# Redesigning a minibinder against the urease accessory protein UreE

The target is UreE from Rhodobacterales, or possibly one domain of it. Proteins of this family help deliver nickel to urease.

Target sequence: MTRLTATAYHDHAHAAPVGVLRLDYEGRFLRRKVVTLTDGRAVLVNLPRTTSLNHGGVLICEAGEIAVEAAPEPLLEVTARDLVRIAWHVGNRHTPCQIDGDRLLIQPDHVIREMLAKLGATLREIEEPFTPEGGAYGHGRTHGHSH

Starting binder, 63 residues: QNEFEKAVRRLFRRMVKSGKNYRRPFREIYFAFEEAGDDEKAEKFADIFEELEAEEEAEEAAV

Modelled complex:
């Protein structure tokens, strides 16, 4: 079987997908790598530059669009009486964070866990898709800054 | 002479020795270069790192 090659990424789908790529958060940041679709097909991802592949975006290959989905992964669910203050502290440390109504989701990290517990947060281990808020690391600096 | 590539190789080998999570430090280091405005070095880091990762995965599969 000839391996598919994906050379472009778009943040929005334009057609029904020909396949699904399900990756965790760290796996969705890449430039050149062989990945495996949910149906077992291998795809060579070969992008012009290192790219965040967001849940809901698509890779473009010969056969059409490959849908990108966030795979479930280990996370810490964070709740607190003063969740807004907790979120401010998480942001201060540049920790990727998903804001999900009355809870925050972060990647497991014993240092951050201890800090948040000291601040009065309750942390629970869960397994869910991770789609953190955009930020300095999620978007990078805008290209509009001259160098 | 290629001190940057040597540093990336040392980092990668340490992560292989730990046996975990090749990609978390990758993203952090990449964005550190990008935040500093050094897009060329960010992409050079990414190229070296991903090449080493592919080599490591091929060696593991050959077992």
């Amino acid at each position: 079987m000839t391996r598919l090659t994906a050379t472009a990424y778009h943040d929005h789908a334009h057609a029904a997908p020909v396949g699904v790529l399900r990756l965790d958060y760290e796996g969705r940041f890449l430039r050149r790598k062989v990945v495996t679709l949910t149906d077992g097909r291998a795809v060579l991802v070969n992008l012009p530059r290192t790219t965040s592949l967001n849940h809901g975006g698509v890779l473009i290959c010969e056969a059409g669009e490959i849908a990108v989905e966030a795979a479930p992964e280990p996370l810490l669910e964070v709740t607190a009486r003063d969740l807004v203050r907790i979120a401010w502290h998480v942001g201060n440390r540049h920790t990727p964070c998903q804001i999900d109504g009355d809870r925050l989701l972060i990647q497991p990290d014993h240092v951050i866990r201890e800090m948040l517990a000291k601040l009065g947060a309750t942390l629970r281990e869960i397994e869910e898709p991770f789609t953190p808020e955009g930020g300095a690391y999620g978007h990078g600096r805008t290209h509009g800054h001259s160098h | 002479q290629n001190e940057f590539e040597k540093a990336v190789r040392r980092l990668f080998r340490r992560m292989v020795k730990s046996g975990k999570n090749y990609r978390r430090p990758f993203r952090e280091i990449y964005f550190a270069f990008e935040e500093a405005g050094d897009d060329e070095k960010a992409e050079k880091f990414a190229d070296i790192f991903e090449e080493l990762e592919a080599e490591e995965e091929a060696e593991e599969a050959a077992v």

The site on the target runs from a helix bearing Y25 and E26, through loop residues F29, L30 and R31, into a strand bearing R32 and K33. Target R49, T50 and S52 contribute from a second loop, and target R141 from near the C-terminus. The binder meets this surface with its second and third helices.

All structures and binding outcomes here come from computational prediction, not measurement. Each design modifies the best one so far, the parent, and residues are the binder's unless labelled as the target's.

## 1. L52->A and E56->Y

Predicted binding with L52->A and E56->Y surpasses that of the parent. Both positions lie in helix 3, and neither holds a contact with the target before or after. R23 gains a hydrogen bond to the backbone of target E26, so the benefit may be indirect. Both changes are kept.

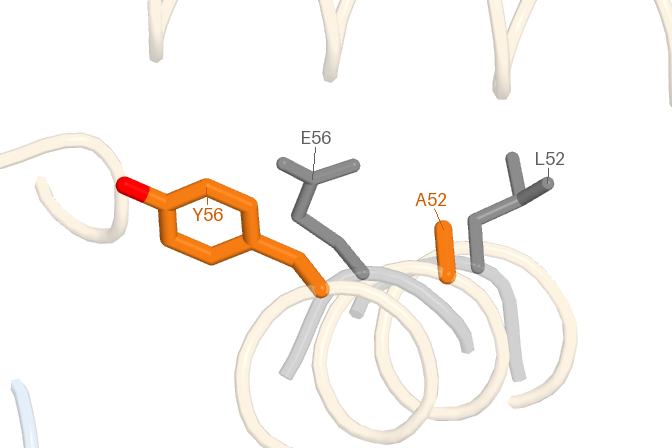
L52->A and E56->Y, with old side chains gray and new ones orange; target residues, blue in close-ups, are too distant to appear here. The close-ups each come from a single predicted structure, whose polar contacts are dashed; the description keeps to bonds found in a majority of the models.

## 2. F31->L and E35->Y

Versus the parent, the design with F31->L and E35->Y is predicted to be the weaker binder. In helix 2, F31 rests against target F29 and H139, whereas leucine reaches only the former. E35 grazes target H143, and tyrosine finds no lasting partner. Reduced packing at 31 is a plausible cost, although R27 and E50 also each lose a hydrogen bond to the target backbone.

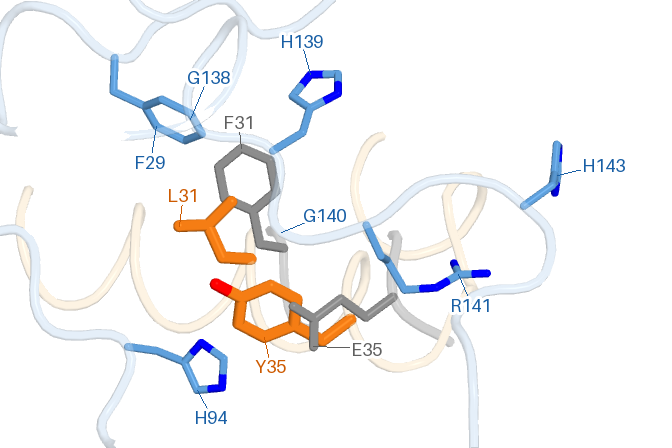
F31->L and E35->Y, with target residues including F29, H139, R141 and H143.

## 3. N2->S and R27->E

With N2->S and R27->E, the binder is expected to bind far more weakly than the parent. It can no longer be placed reliably on the target. N2 is a loop residue off the interface, but R27, in helix 2, lies against target Y25 and F29, hydrogen-bonds to target Y25 and S52, and forms a salt bridge with target E26. Putting a shorter, negative side chain into that network is the likely problem.

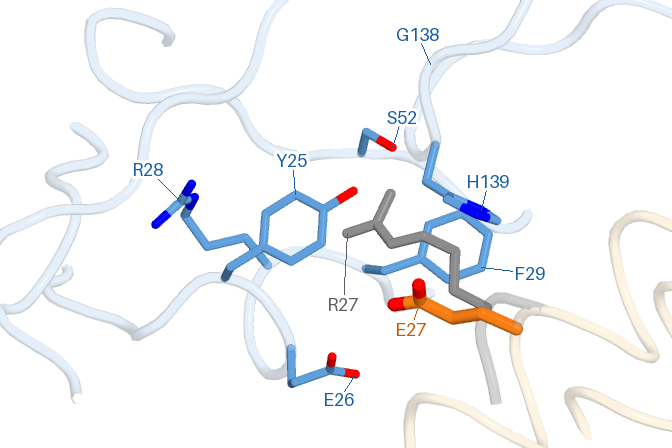
R27->E, with target residues including Y25, E26, F29 and S52.

## 4. R23->A and R27->P

Against the parent, the design with R23->A and R27->P loses heavily on predicted affinity. No convincing complex forms in the model. Alanine cannot supply the hydrogen bonds that R23 makes to the backbone of target E26 and F29, while proline removes the R27 side chain and may also distort helix 2.

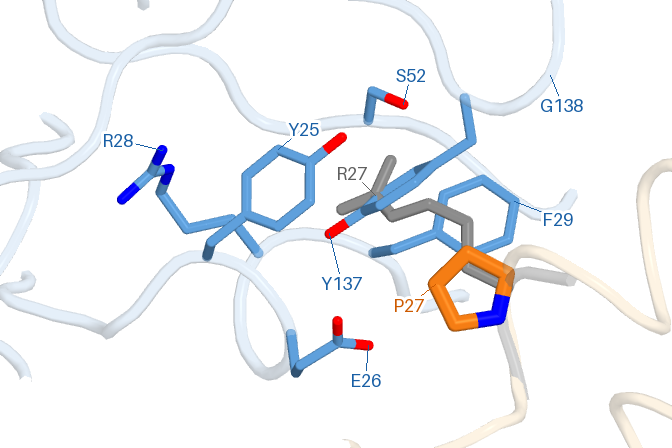
R27->P, with target Y25, E26, F29 and S52 among its neighbours.

## 5. R24->A and Y30->M

With R24->A and Y30->M, both in helix 2, modelled binding drops sharply. R24 touches target Q107, hydrogen-bonds to the backbone of target P108 and pairs with target D109; alanine merely brushes target E26. Methionine retains the tyrosine's partners, target F29 and T50, but a flexible chain may fit them less well than a ring. Either change could be responsible.

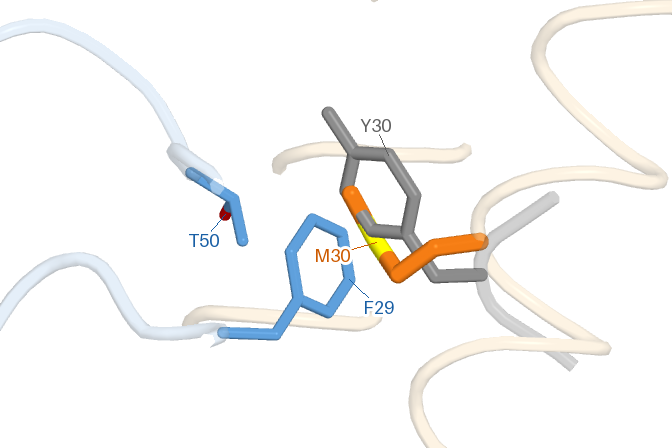
Y30->M beside target F29 and T50.

## 6. Y30->T and E50->D

Computed binding with Y30->T and E50->D trails far behind that of the parent. The binder's placement becomes uncertain. In the parent, E50 reaches from helix 3 to lie along target L30 and R31 and hydrogen-bond to the backbone of target R31 and R32. Aspartate keeps the charge but may fall one carbon short, and threonine probably covers less of target F29 than tyrosine does.

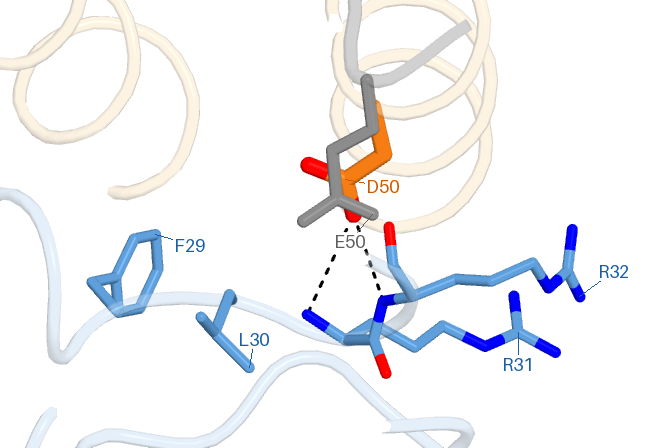
E50->D beside target F29, L30, R31 and R32.

## 7. R24->Y and E50->W

Versus the parent, the design with R24->Y and E50->W is expected to be much the weaker binder. It has no dependable binding mode. Tryptophan cannot accept backbone hydrogen bonds as the E50 carboxylate can, and tyrosine cannot reproduce the salt bridge from R24 to target D109. Both losses may contribute.

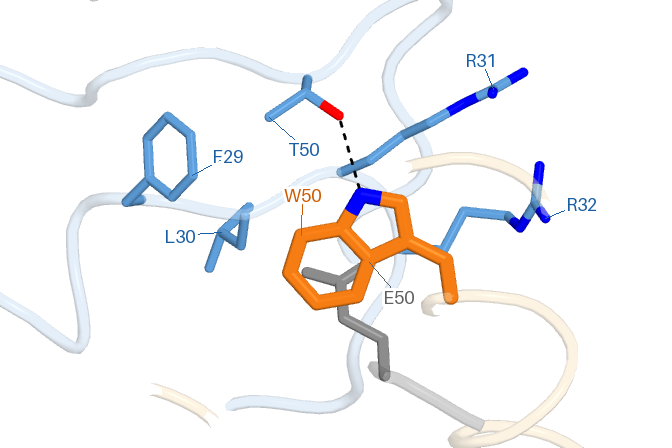
E50->W with target F29, L30, R31, R32 and T50.

## 8. K17->E and Y30->F

Carrying K17->E and Y30->F, the binder is predicted to bind about as strongly as the parent. Position 17, in helix 1, stays off the interface. Phenylalanine sits against target F29 and T50 as tyrosine does, suggesting that the hydroxyl is dispensable. The parent remains design 1.

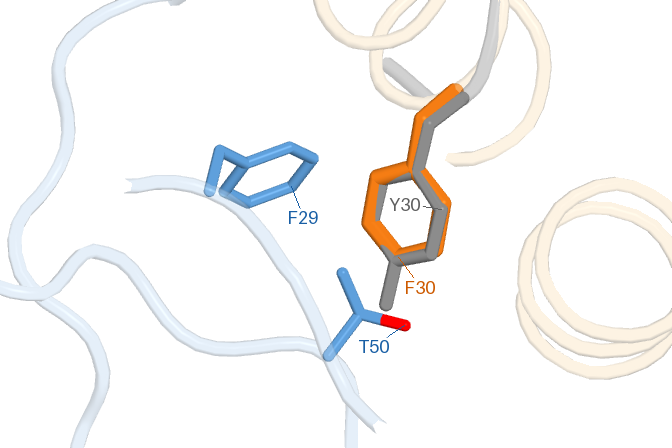
Y30->F beside target F29 and T50.

## 9. E43->T and A46->G

Against the parent, the design with E43->T and A46->G loses by a wide margin on computed affinity. The complex is no longer well defined. E43, in helix 3, pairs with target R31, leans on target R49, and hydrogen-bonds to both the backbone and side chain of target T50. Threonine probably cannot span these partners. A46 only skims target T50, but glycine there may loosen the helix.

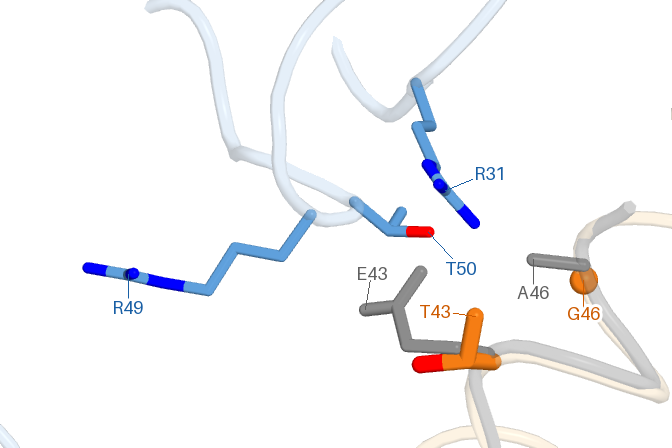
E43->T and A46->G with target R31, R49 and T50.

## 10. R27->V and A46->S

With R27->V and A46->S, predicted binding falls steeply. The model cannot dock the binder with confidence. Valine has neither the charge to pair with target E26 nor the donors to bond to target Y25 and S52, which seems a likelier cause than serine at the marginal position 46.

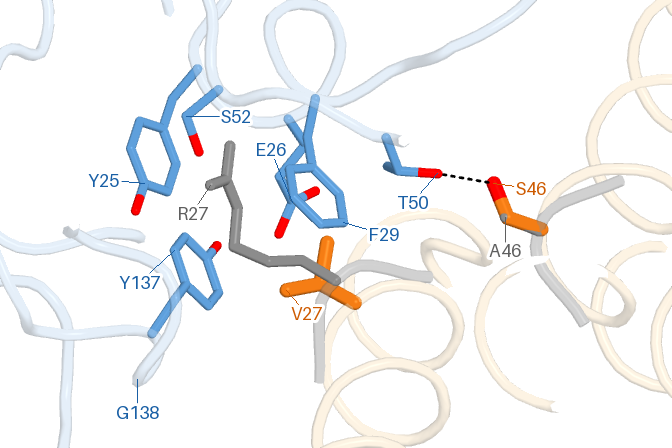
R27->V and A46->S, with target residues including Y25, E26, F29, T50 and S52.

## 11. Y30->F, E35->D and V63->Q

Modelled binding with Y30->F, E35->D and V63->Q exceeds that of the parent. F30 preserves the packing against target F29 and T50, while D35 and the terminal Q63 have no persistent partners on the target. D47 gains a salt bridge to target R32, which may help, though it cannot be traced to one change. All three carry forward.

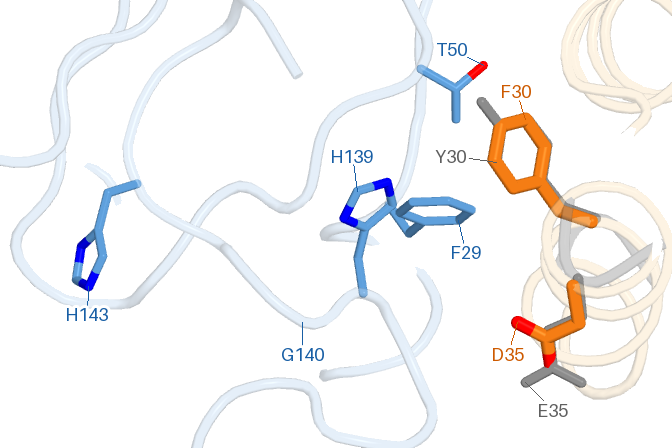
Y30->F and E35->D with target F29, T50, H139, G140 and H143.

## 12. K17->E and Y22->I

Versus the parent, the design with K17->E and Y22->I is predicted to be the stronger binder. Neither position, in helices 1 and 2 respectively, engages the target. E50 gains packing against target L30, but R24 loses its hydrogen bond to target P108 and R27 its salt bridge to target E26. The contacts do not explain the gain. This design becomes the parent.

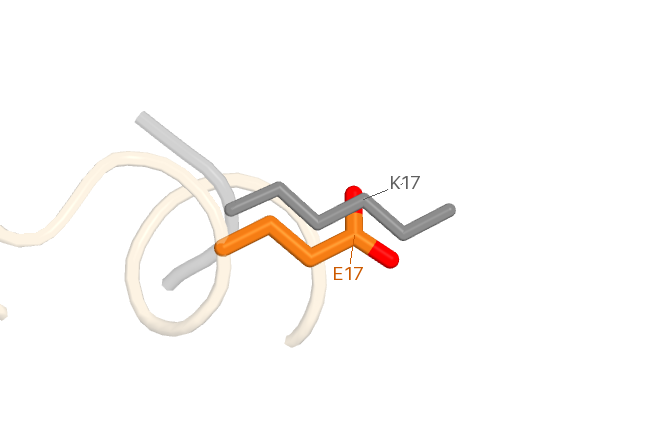
K17->E, with no target residue near enough to draw.

## 13. N21->T and D47->G

Given N21->T and D47->G, the binder is expected to bind more weakly than the parent. At loop position 21, threonine still touches target E26 but lacks the asparagine's hydrogen bond to target D24. Glycine removes the salt bridge from D47 to target R31 and may destabilize helix 3. These losses plausibly outweigh the return of the R27 salt bridge.

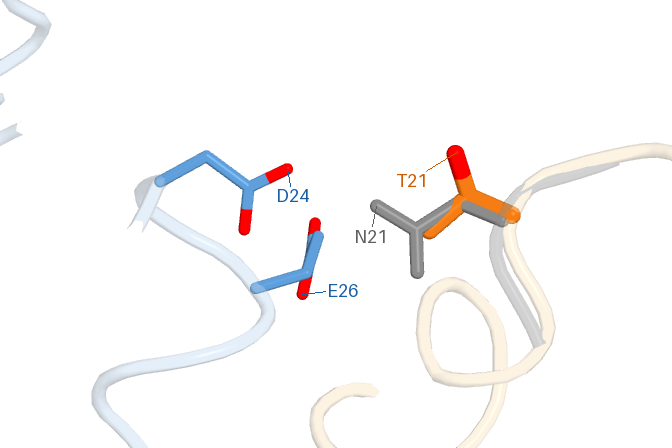
N21->T beside target D24 and E26.

## 14. F26->K and F30->N

Against the parent, the design with F26->K and F30->N loses badly on modelled affinity. No reliable bound arrangement emerges. The two phenylalanines sit a turn apart on helix 2, both against target F29 and T50. A charged residue and a small polar one probably dismantle this hydrophobic patch.

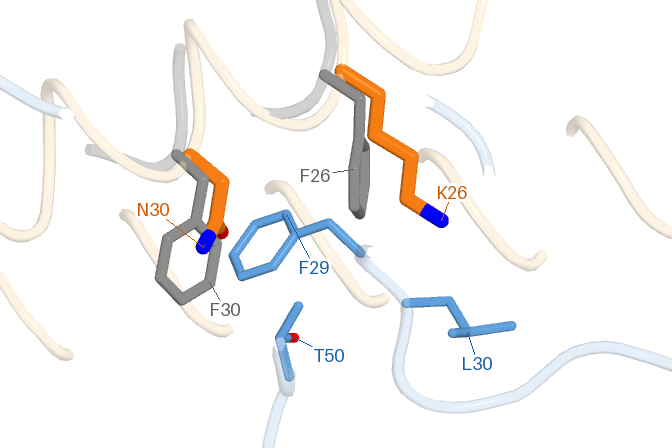
F26->K and F30->N laid onto the parent's pose, with target F29, L30 and T50.

## 15. R24->K and P25->S

With R24->K and P25->S, computed binding goes up. Lysine keeps the arginine's contact with target E26 but not with target Q107, and position 25 stays off the interface. R23 now touches target K33 and R27 regains its salt bridge, while hydrogen bonds to target D24 and S52 disappear. Removing proline may let helix 2 settle differently, but that change is not tested alone. Both are kept.

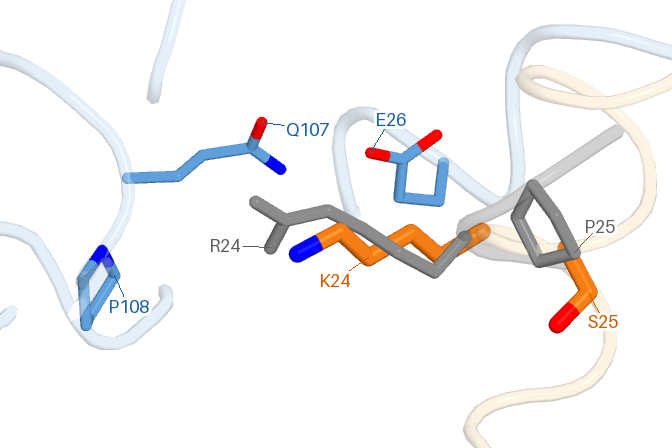
R24->K and P25->S with target E26, Q107 and P108.

## 16. Q1->M and K41->R

Predicted binding with Q1->M and K41->R resembles that of the parent. Neither the N-terminal residue nor position 41 in helix 3 holds on to the target in either form, which fits the lack of effect. Neither change is retained.

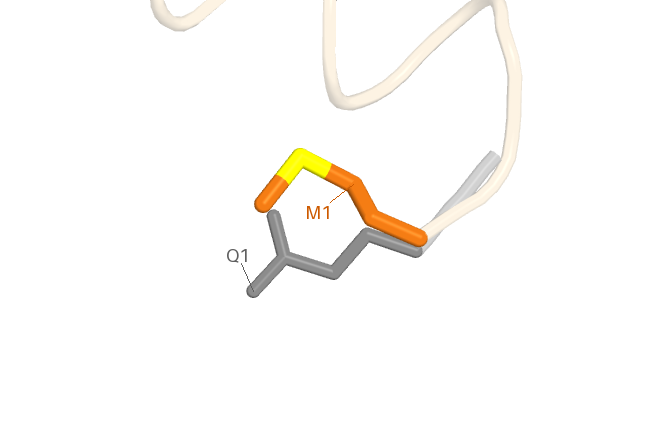
Q1->M, with no target residue close enough to show.

## 17. R27->S and F31->E

Versus the parent, the design with R27->S and F31->E is predicted to be by far the weaker binder. Its position on the target is unresolved. Serine is probably too short to replace the contacts of R27 with target Y25, E26 and F29, and glutamate puts a charge where F31 lies against target F29 and R141.

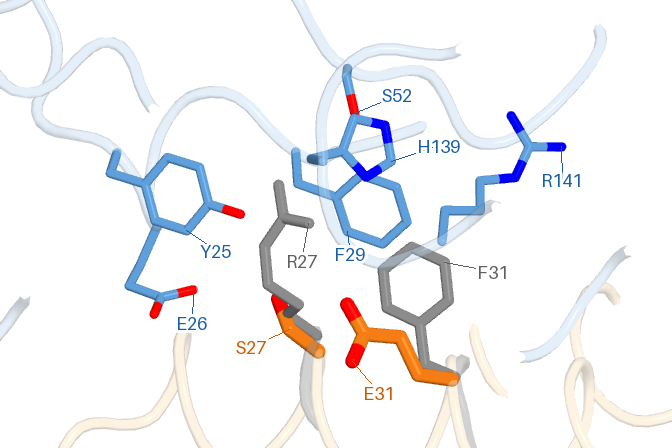
R27->S and F31->E laid onto the parent's pose, with target residues including Y25, E26, F29 and R141.

## The final design and what the target favors

Design 15 is the best overall, carrying K17->E, Y22->I, R24->K, P25->S, Y30->F, E35->D, L52->A, E56->Y and V63->Q. It is predicted to bind far better than the starting design, with a confidently modelled interface.

Final sequence: QNEFEKAVRRLFRRMVESGKNIRKSFREIFFAFEDAGDDEKAEKFADIFEEAEAEYEAEEAAQ

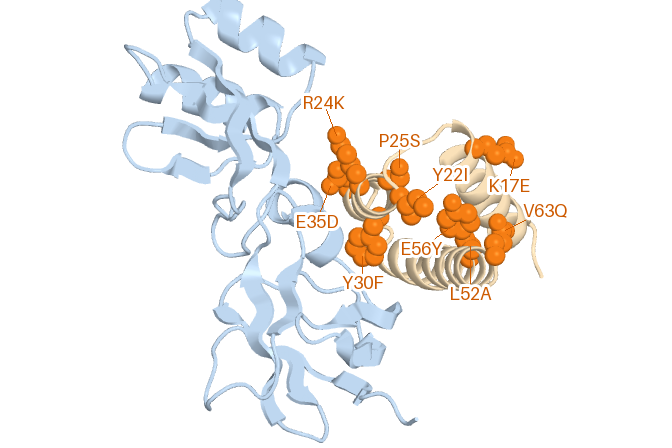
The final complex, with the target pale blue, the binder pale orange, and side chains that differ from the start as orange spheres.

On helix 2, the predictions favor aromatic rings at 26, 30 and 31 around target F29, with either phenylalanine or tyrosine acceptable at 30. They also favor arginine at 27, facing target Y25 and E26: every design replacing it fares far worse, though each carries a second change. R23 adds a hydrogen bond to the target backbone, position 24 works with arginine or lysine, and E34 pairs with target R141.

On helix 3, they favor acidic side chains, with the reach of glutamate at 43 for target R31 and T50, and at 50 for the backbone of target R31 and R32. D47 pairs with those two arginines, while E53 and E57, never varied, pair with target K33.

The predictions argue against shortening these polar contacts, exchanging the rings for polar residues, or introducing glycine or proline into the binding helices. The improved designs combine conservative changes at the interface with changes away from it, or alter only positions away from it, so their gains are probably largely indirect.